Mutating a nanobody against protein adenylyltransferase

The target, protein adenylyltransferase: MKNKEIEDIKKKILKILKKNKVVRAGIFGSFARGEQRKNSDIDILIETSRPLGFEFVGIQFELEDKLGKKVDLLTYKSIHPLLRERILNEEIRII

The starting nanobody, numbered sequentially rather than by an antibody scheme: AVQLQASGGGFVQPGGSLRLSCAASGFTVIDYEMGWFRQAPGKEREFVSSISAGLGTTNYADSVKGRFTISRDNSKNTVYLQMNSLRAEDTATYYCARENYEVDSAENVYWGQGTQVTVSS

The two are predicted to dock like this:
């Protein structure tokens, strides 16, 4: 069940990620650990081929619209140093 | 205090034009990336256009390229969105936005009040 939900999320958002020049992406947090609840946010990491500015905010909204859930979008560069090892260890890669 | 006042919305026929204004106070618009987003009923906000700090490099969503133009008037501390060749799918509440130094989350954005644009026959 958890594997199927993750695969469904990947399928829904892959076109959005590629359209927006995302070169690396993964799911982390409660969805990656299998601890998500009905109202859990989906935590997504991305790396883009160029800096985005407000286009980054646009990607977050586009993902939220597609998934029907709040998305916490983060770049790999923005991961807090104290959390980096944990987050990268639990990450489920999309791209 | 940082304030963004968006105005200029209204009803317009398909093919028509509107110019939106975002009057800023509490900061200088040239020092920040400024942008426009829009939200149609039942959907999340979507990126429309942005203009970079300093040089004023512009970016546009594919759906509005060639029809919309973002600009700023630094003497009035105001950002504009000229919307031409309007279509029904452009109907939305339009929001002006200012970056909060690092744009890495929607929560790190200063949002203005929205102005309604309705494109209908």
């Amino acid at each position: 069940m958890k594997n199927k939900e993750i695969e469904d999320i990947k399928k829904k958002i892959l076109k959005i990620l590629k359209k927006n020049k995302v070169v690396r992406a993964g799911i982390f947090g409660s969805f990656a650990r299998g601890e998500q609840r009905k109202n859990s946010d989906i935590d997504i990491l991305i790396e883009t081929s160029r800096p985005l500015g407000f286009e980054f905010v646009g990607i977050q909204f586009e993902l939220e619209d597609k998934l029907g859930k709040k998305v916490d979008l983060l770049t790999y560069k923005s991961i807090h140093p104290l959390l980096r090892e944990r987050i990268l260890n639990e990450e489920i890669r999309i791209i | 205090a940082v304030q963004l006042q968006a105005s200029g919305g209204g009803f317009v026929q398909p093919g028509g034009s509107l110019r939106l204004s975002c009057a800023a106070s509490g900061f200088t618009v040239i020092d920040y990336e400024m942008g426009w987003f829009r939200q149609a009923p039942g959907k999340e906000r979507e990126f429309v256009s942005s203009i970079s700090a300093g040089l004023g490099t512009t970016n546009y969503a594919d759906s509005v390229k060639g029809r919309f133009t973002i600009s700023r008037d630094n003497s009035k501390n105001t950002v504009y969105l000229q919307m031409n060749s309007l279509r029904a799918e452009d109907t939305a509440t339009y929001y002006c936005a200012r970056e909060n130094y690092e744009v890495d989350s929607a929560e790190n954005v200063y949002w203005g009040q929205g102005t309604q644009v309705t494109v209908s026959s």

None of these binders has been made or tested; their structures and binding effects are all predictions.

Does E33→L + R98→G strengthen the nanobody's binding to the target? Prediction: No, binding gets weaker. In the starting design, our first baseline, E33 in CDR1 lies against target G53 and F54 and hydrogen-bonds to the F54 backbone, while R98 in CDR3 only grazes F54. The candidate has no reliable bound structure. Leucine's side chain cannot make that hydrogen bond and glycine may loosen CDR3, so either could be responsible.

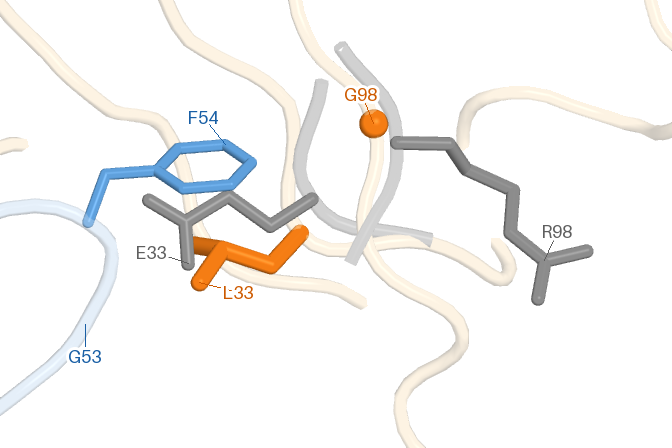
E33→L + R98→G beside target G53 and F54, with old side chains in gray, new ones in orange and target residues in blue. Dashes in these pictures mark polar contacts in a single prediction; a bond that most other predictions lack is treated as absent in the text.

Does the R98→V + S105→F candidate gain or lose affinity? Prediction: It loses affinity. Both CDR3 residues start at the fringe of the interface, R98 brushing target F54 and S105 brushing target F56, V57 and Q60. The candidate's placement is uncertain, and such light contacts do not explain the loss.

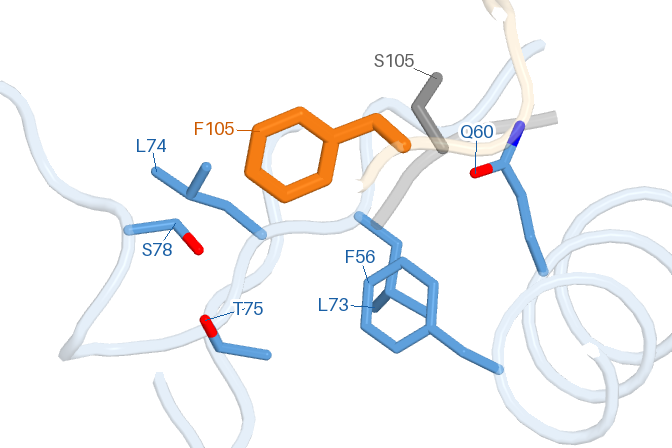
S105→F with target F56, Q60, L73, L74, T75 and S78.

Is E99→R + V109→T deleterious to binding? Prediction: No, it is advantageous, and this becomes the baseline. In CDR3, E99 hardly reaches target F54, whereas R99 rests against both G53 and F54, perhaps thanks to its longer side chain. T109 keeps valine's contact with F54. Elsewhere, binder F37 and D104 pick up target G58 and F56, respectively, while binder V103 loses F54, A106 loses F61 and E44 loses its backbone hydrogen bond to D65. Neither mutation can be credited alone.

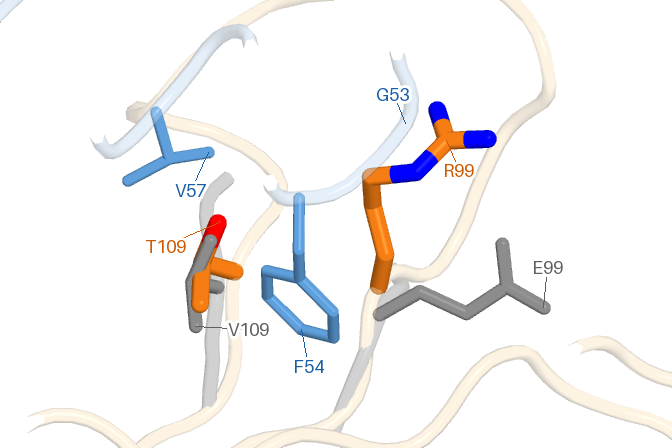
E99→R + V109→T with target G53, F54 and V57.

Is binding impaired by G35→F + R99→P? Prediction: Yes, severely. G35 in CDR1 sits just within reach of target F54, and binder R99 lies against G53 and F54. No dependable complex emerges. A ring in place of glycine may crowd F54, while proline removes the long arginine side chain and may distort CDR3.

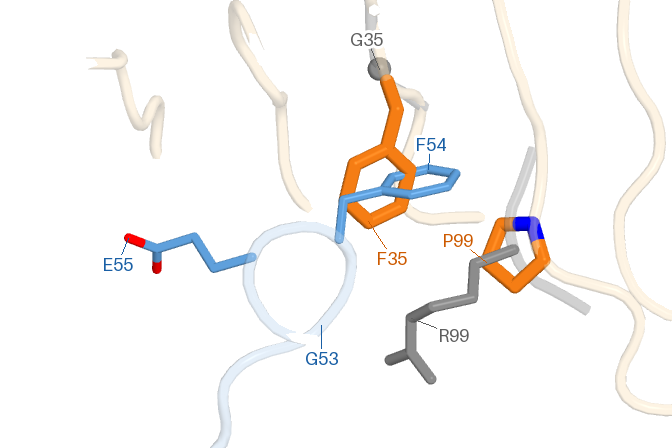
G35→F + R99→P laid onto the baseline's pose, with target G53, F54 and E55.

E33→L + S50→V: good idea or bad idea for binding? Prediction: Bad idea; binding drops sharply. Binder E33 and S50, the latter in CDR2, both touch target F54 in the baseline. The candidate cannot be placed with confidence, plausibly because it gives up the E33 hydrogen bond while adding a branched side chain beside that ring.

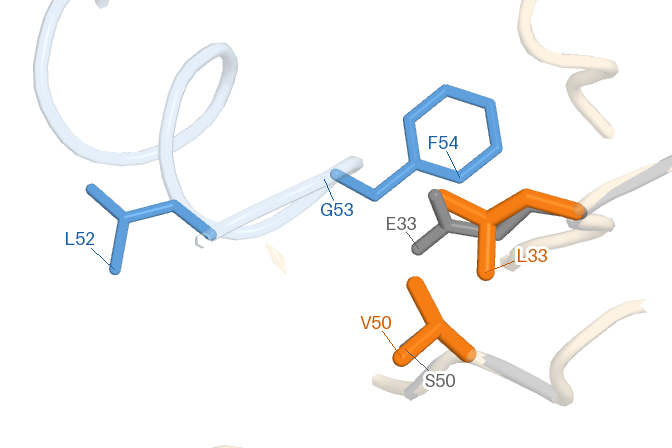
E33→L + S50→V laid onto the baseline's pose, with target L52, G53 and F54.

Does S50→G + D104→N strengthen binding? Prediction: No, binding gets weaker. In CDR3, N104 touches target F56 just as aspartate does. Glycine at binder position 50, however, loses serine's contact with target F54, and binder F37 loses target G58. Thinner packing around F54 is a likely cause, though the mutations are not separated.

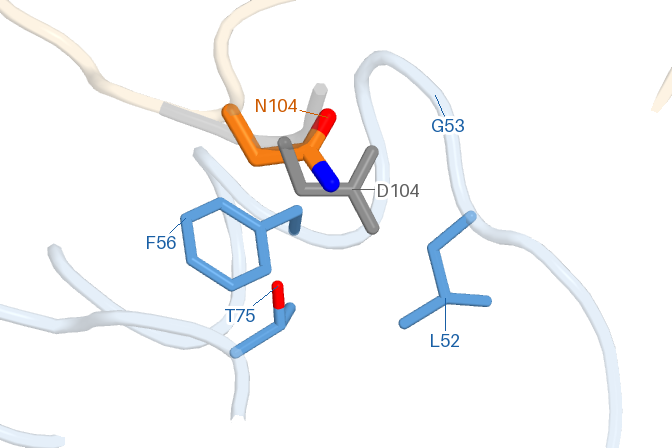
D104→N with target L52, G53, F56 and T75.

Does E33→Q + S105→R raise or lower affinity? Prediction: It lowers affinity greatly. In the baseline, E33 bonds to the backbone of target F54, and S105 skims target F56 and V57. The new contacts are uncertain. Glutamine is close to glutamate in shape, so the missing charge may matter, but a bulky arginine at 105 could also interfere.

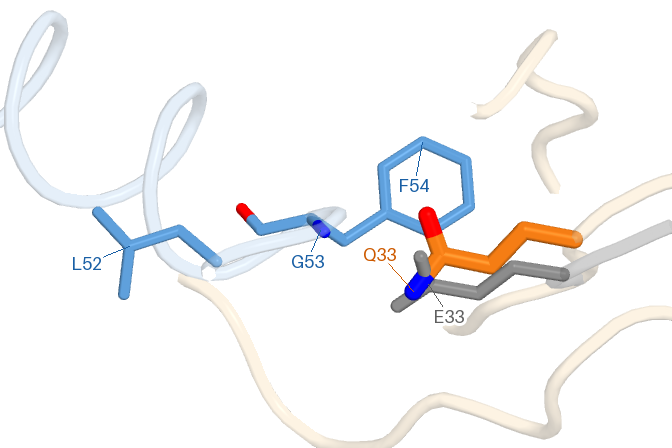
E33→Q with target L52, G53 and F54.

Is D104→P + T109→V deleterious to binding? Prediction: No, it is advantageous, and both mutations enter the baseline. Binder P104 keeps the contact with target F56, V109 touches target V57 as well as F54, and binder A106 regains target F61. Both mutations put nonpolar side chains against a hydrophobic helix, which may explain the gain. Proline might also steady CDR3.

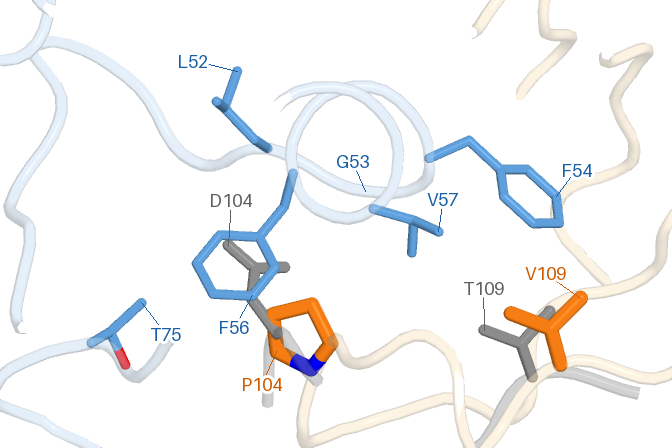
D104→P + T109→V with target L52, G53, F54, F56, V57 and T75.

Is binding impaired by G35→D + P104→Y? Prediction: Yes, greatly. Binder G35 borders target F54 and P104 meets target F56, but the candidate finds no convincing fit. Aspartate may bury a charge beside F54, and tyrosine may be too large for its site. Both replacements of G35 so far add bulk where there could be little room.

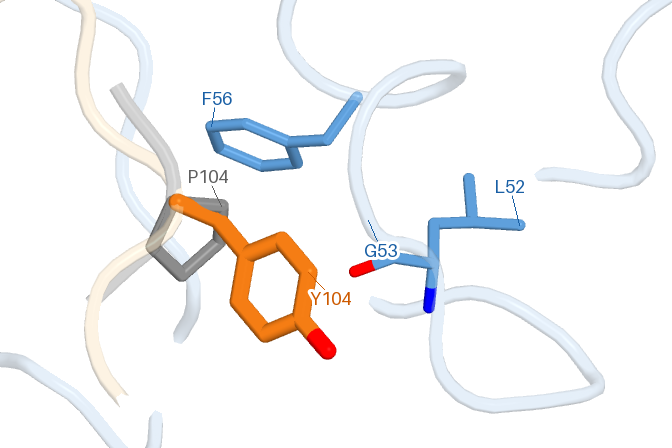
P104→Y laid onto the baseline's pose, with target L52, G53 and F56.

E33→R + P104→I: good idea or bad idea? Prediction: Bad idea; binding falls steeply. With no trustworthy complex, only the old contacts offer clues. Arginine replaces the binder's hydrogen-bond acceptor at the target F54 backbone with a longer, positive donor. That looks more disruptive than exchanging one nonpolar residue for another beside target F56.

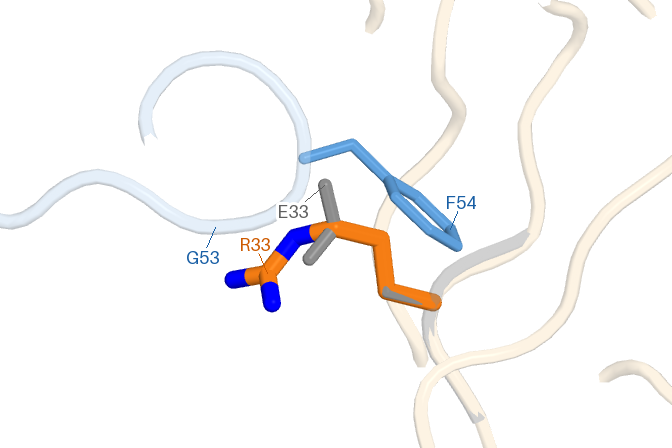
E33→R laid onto the baseline's pose, with target G53 and F54.

Does R98→K + P104→I strengthen binding? Prediction: No, binding stays about the same, and the baseline is kept. Binder K98 retains the positive charge and the glancing contact with target F54, while I104 meets target F56 as proline does. Isoleucine therefore seems tolerated, which points to E33→R as the main problem in the previous candidate.

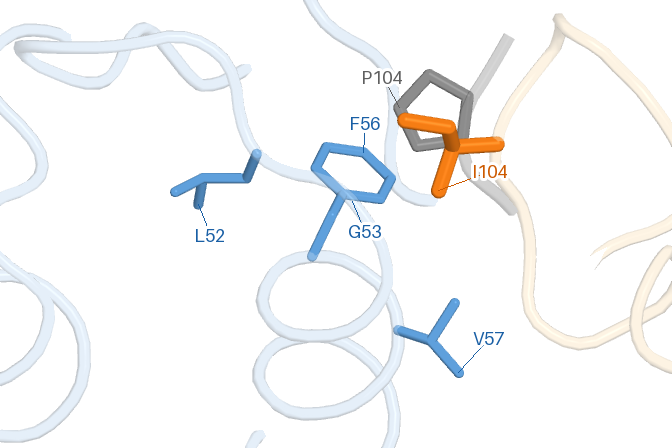
P104→I with target L52, G53, F56 and V57.

Does the V103→L + V109→Y candidate gain or lose affinity? Prediction: It loses a great deal. In the baseline's CDR3, V103 has no lasting contact with the target, while V109 nestles against target F54 and V57. The candidate's binding position is unresolved. Tyrosine may overfill a space that suits valine or threonine, although leucine could also disturb the loop.

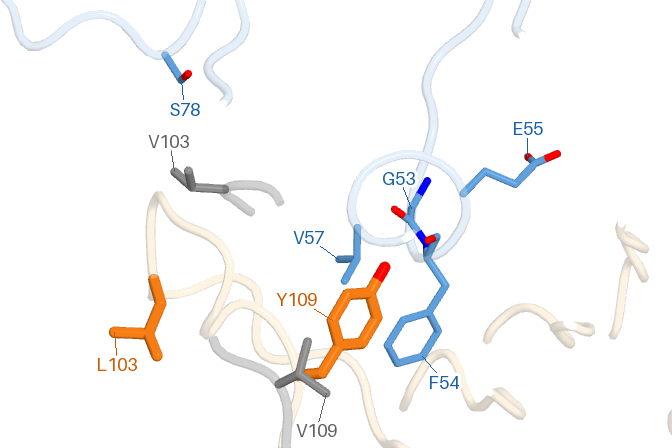
V103→L + V109→Y laid onto the baseline's pose, with target G53, F54, E55, V57 and S78.

Is R98→V + V109→I deleterious to binding? Prediction: Yes, highly deleterious. No reliable structure shows what becomes of binder V109's contacts with target F54 and V57, but even one extra carbon may crowd them. Binder R98 only grazes F54, yet candidates with glycine or valine there fare poorly and the one with lysine holds level. A long, positive side chain may support the shape of CDR3.

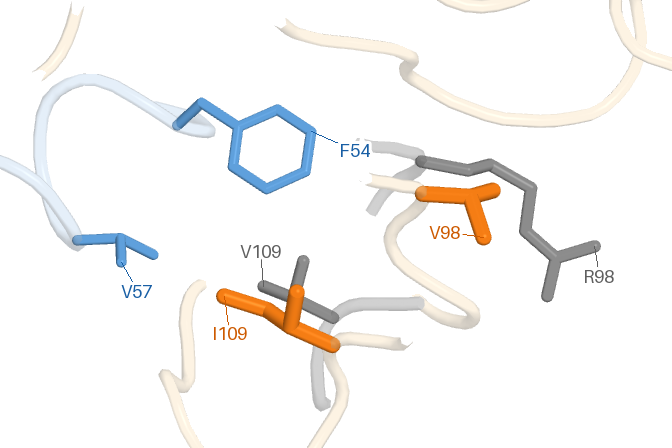
R98→V + V109→I with target F54 and V57.

Is binding impaired by E33→V + R99→L? Prediction: Yes, severely. Binder E33 and R99 both lie against target G53 and F54, and their replacements yield no credible complex. Hydrophobic side chains might seem a natural match for phenylalanine, but this spot also presents polar backbone, to which neither new side chain can hydrogen-bond.

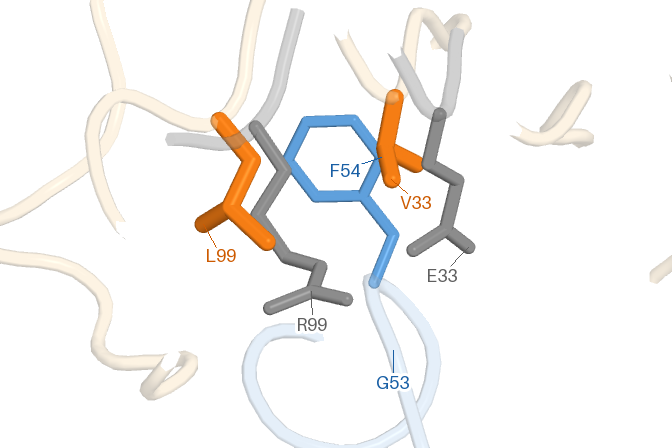
E33→V + R99→L with target G53 and F54.

L55→D + V109→T: good idea or bad idea? Prediction: Good idea; affinity rises, and this becomes the baseline. Binder position 55, in CDR2, has no stable target contact before or after. T109 keeps target F54 but lets go of V57, while binder P104 gains target G53 and A106 gains a backbone hydrogen bond to target Q60. The mutated residues' own contacts do not explain the improvement, which may come from a small shift in CDR3.

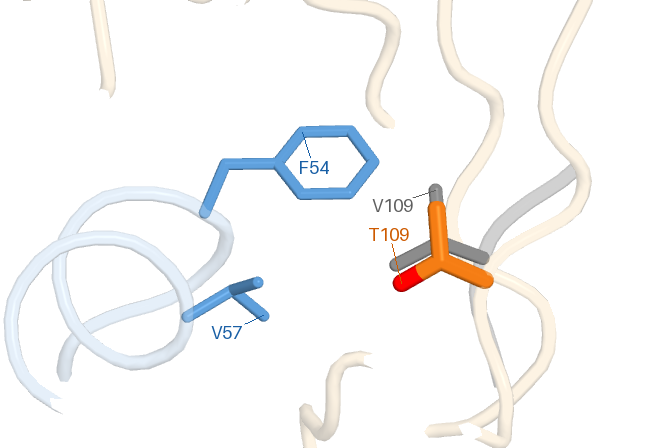
V109→T with target F54 and V57.

Does N59→Y + P104→I strengthen binding? Prediction: Yes, it does, and both mutations join the baseline. In CDR2, N59 touches only target E55, whereas Y59 also reaches R50. Binder I104 adds target V57 to proline's contacts with G53 and F56. Meanwhile, binder R99 loses G53, and binder E107 comes close to the like-charged target E64. Broader packing may outweigh those costs. Since P104→I brings no predicted gain alongside R98→K, tyrosine may contribute more, but it is never tried alone.

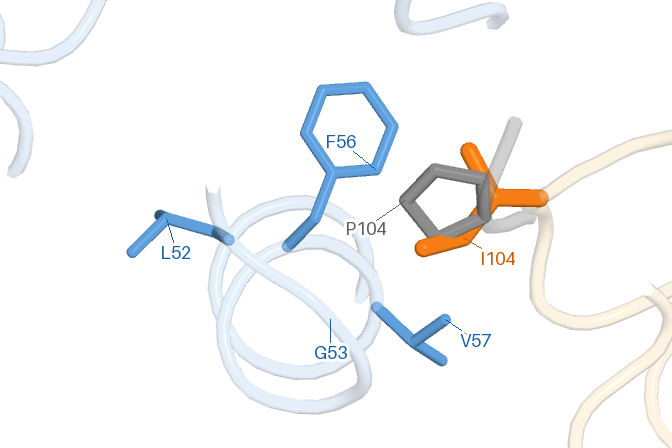
P104→I with target L52, G53, F56 and V57.

Does the A97→I + R98→G candidate gain or lose affinity? Prediction: It loses affinity by a wide margin, so the baseline stands. At the base of CDR3, the small A97 sits against target F54, which R98 only brushes. The candidate has no well-defined bound position. Isoleucine may take up space the ring needs, and glycine may again deprive the loop of support.

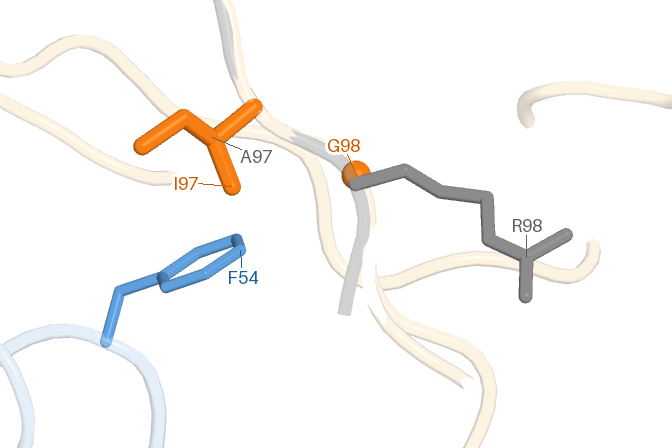
A97→I + R98→G laid onto the baseline's pose, with target F54.

The best design overall is the baseline reached with N59→Y + P104→I. Relative to the start it carries L55→D + N59→Y + E99→R + D104→I + V109→T, and it is predicted to bind far better, with a confidently modelled interface.

Its sequence: AVQLQASGGGFVQPGGSLRLSCAASGFTVIDYEMGWFRQAPGKEREFVSSISAGDGTTYYADSVKGRFTISRDNSKNTVYLQMNSLRAEDTATYYCARRNYEVISAENTYWGQGTQVTVSS

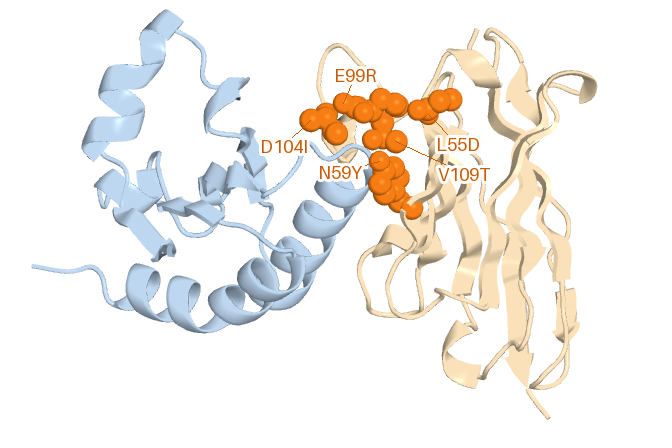
The whole final complex, with the target in pale blue, the binder in pale orange and side chains that differ from the start as orange spheres.

Above all, the predictions favor a close-fitting pocket around target F54, formed by binder E33, F37, F47, S50, A97, R99 and T109. They favor glutamate at 33 for its hydrogen bond to the target backbone, arginine at 99, small residues at 35 and 97, and serine at 50. Threonine and valine at 109 each appear in improved candidates, and arginine or lysine appears to suit 98.

Around that pocket, the modelled binder covers target F61 with framework residues F37, E44, R45 and W111, together with A106. Binder A106 and E107 hydrogen-bond to target Q60, and E107 forms a salt bridge with target K70. The favored designs also place a moderately sized nonpolar residue, proline or isoleucine, at 104 against target F56, and the best has tyrosine at 59 across target R50 and E55.

The predictions argue against adding bulk at binder positions 35, 50, 97 or 109, removing the side chain at 50, replacing E33, or putting uncharged residues at 98 or 99. Because every candidate changes two residues, these preferences for single positions remain inferences.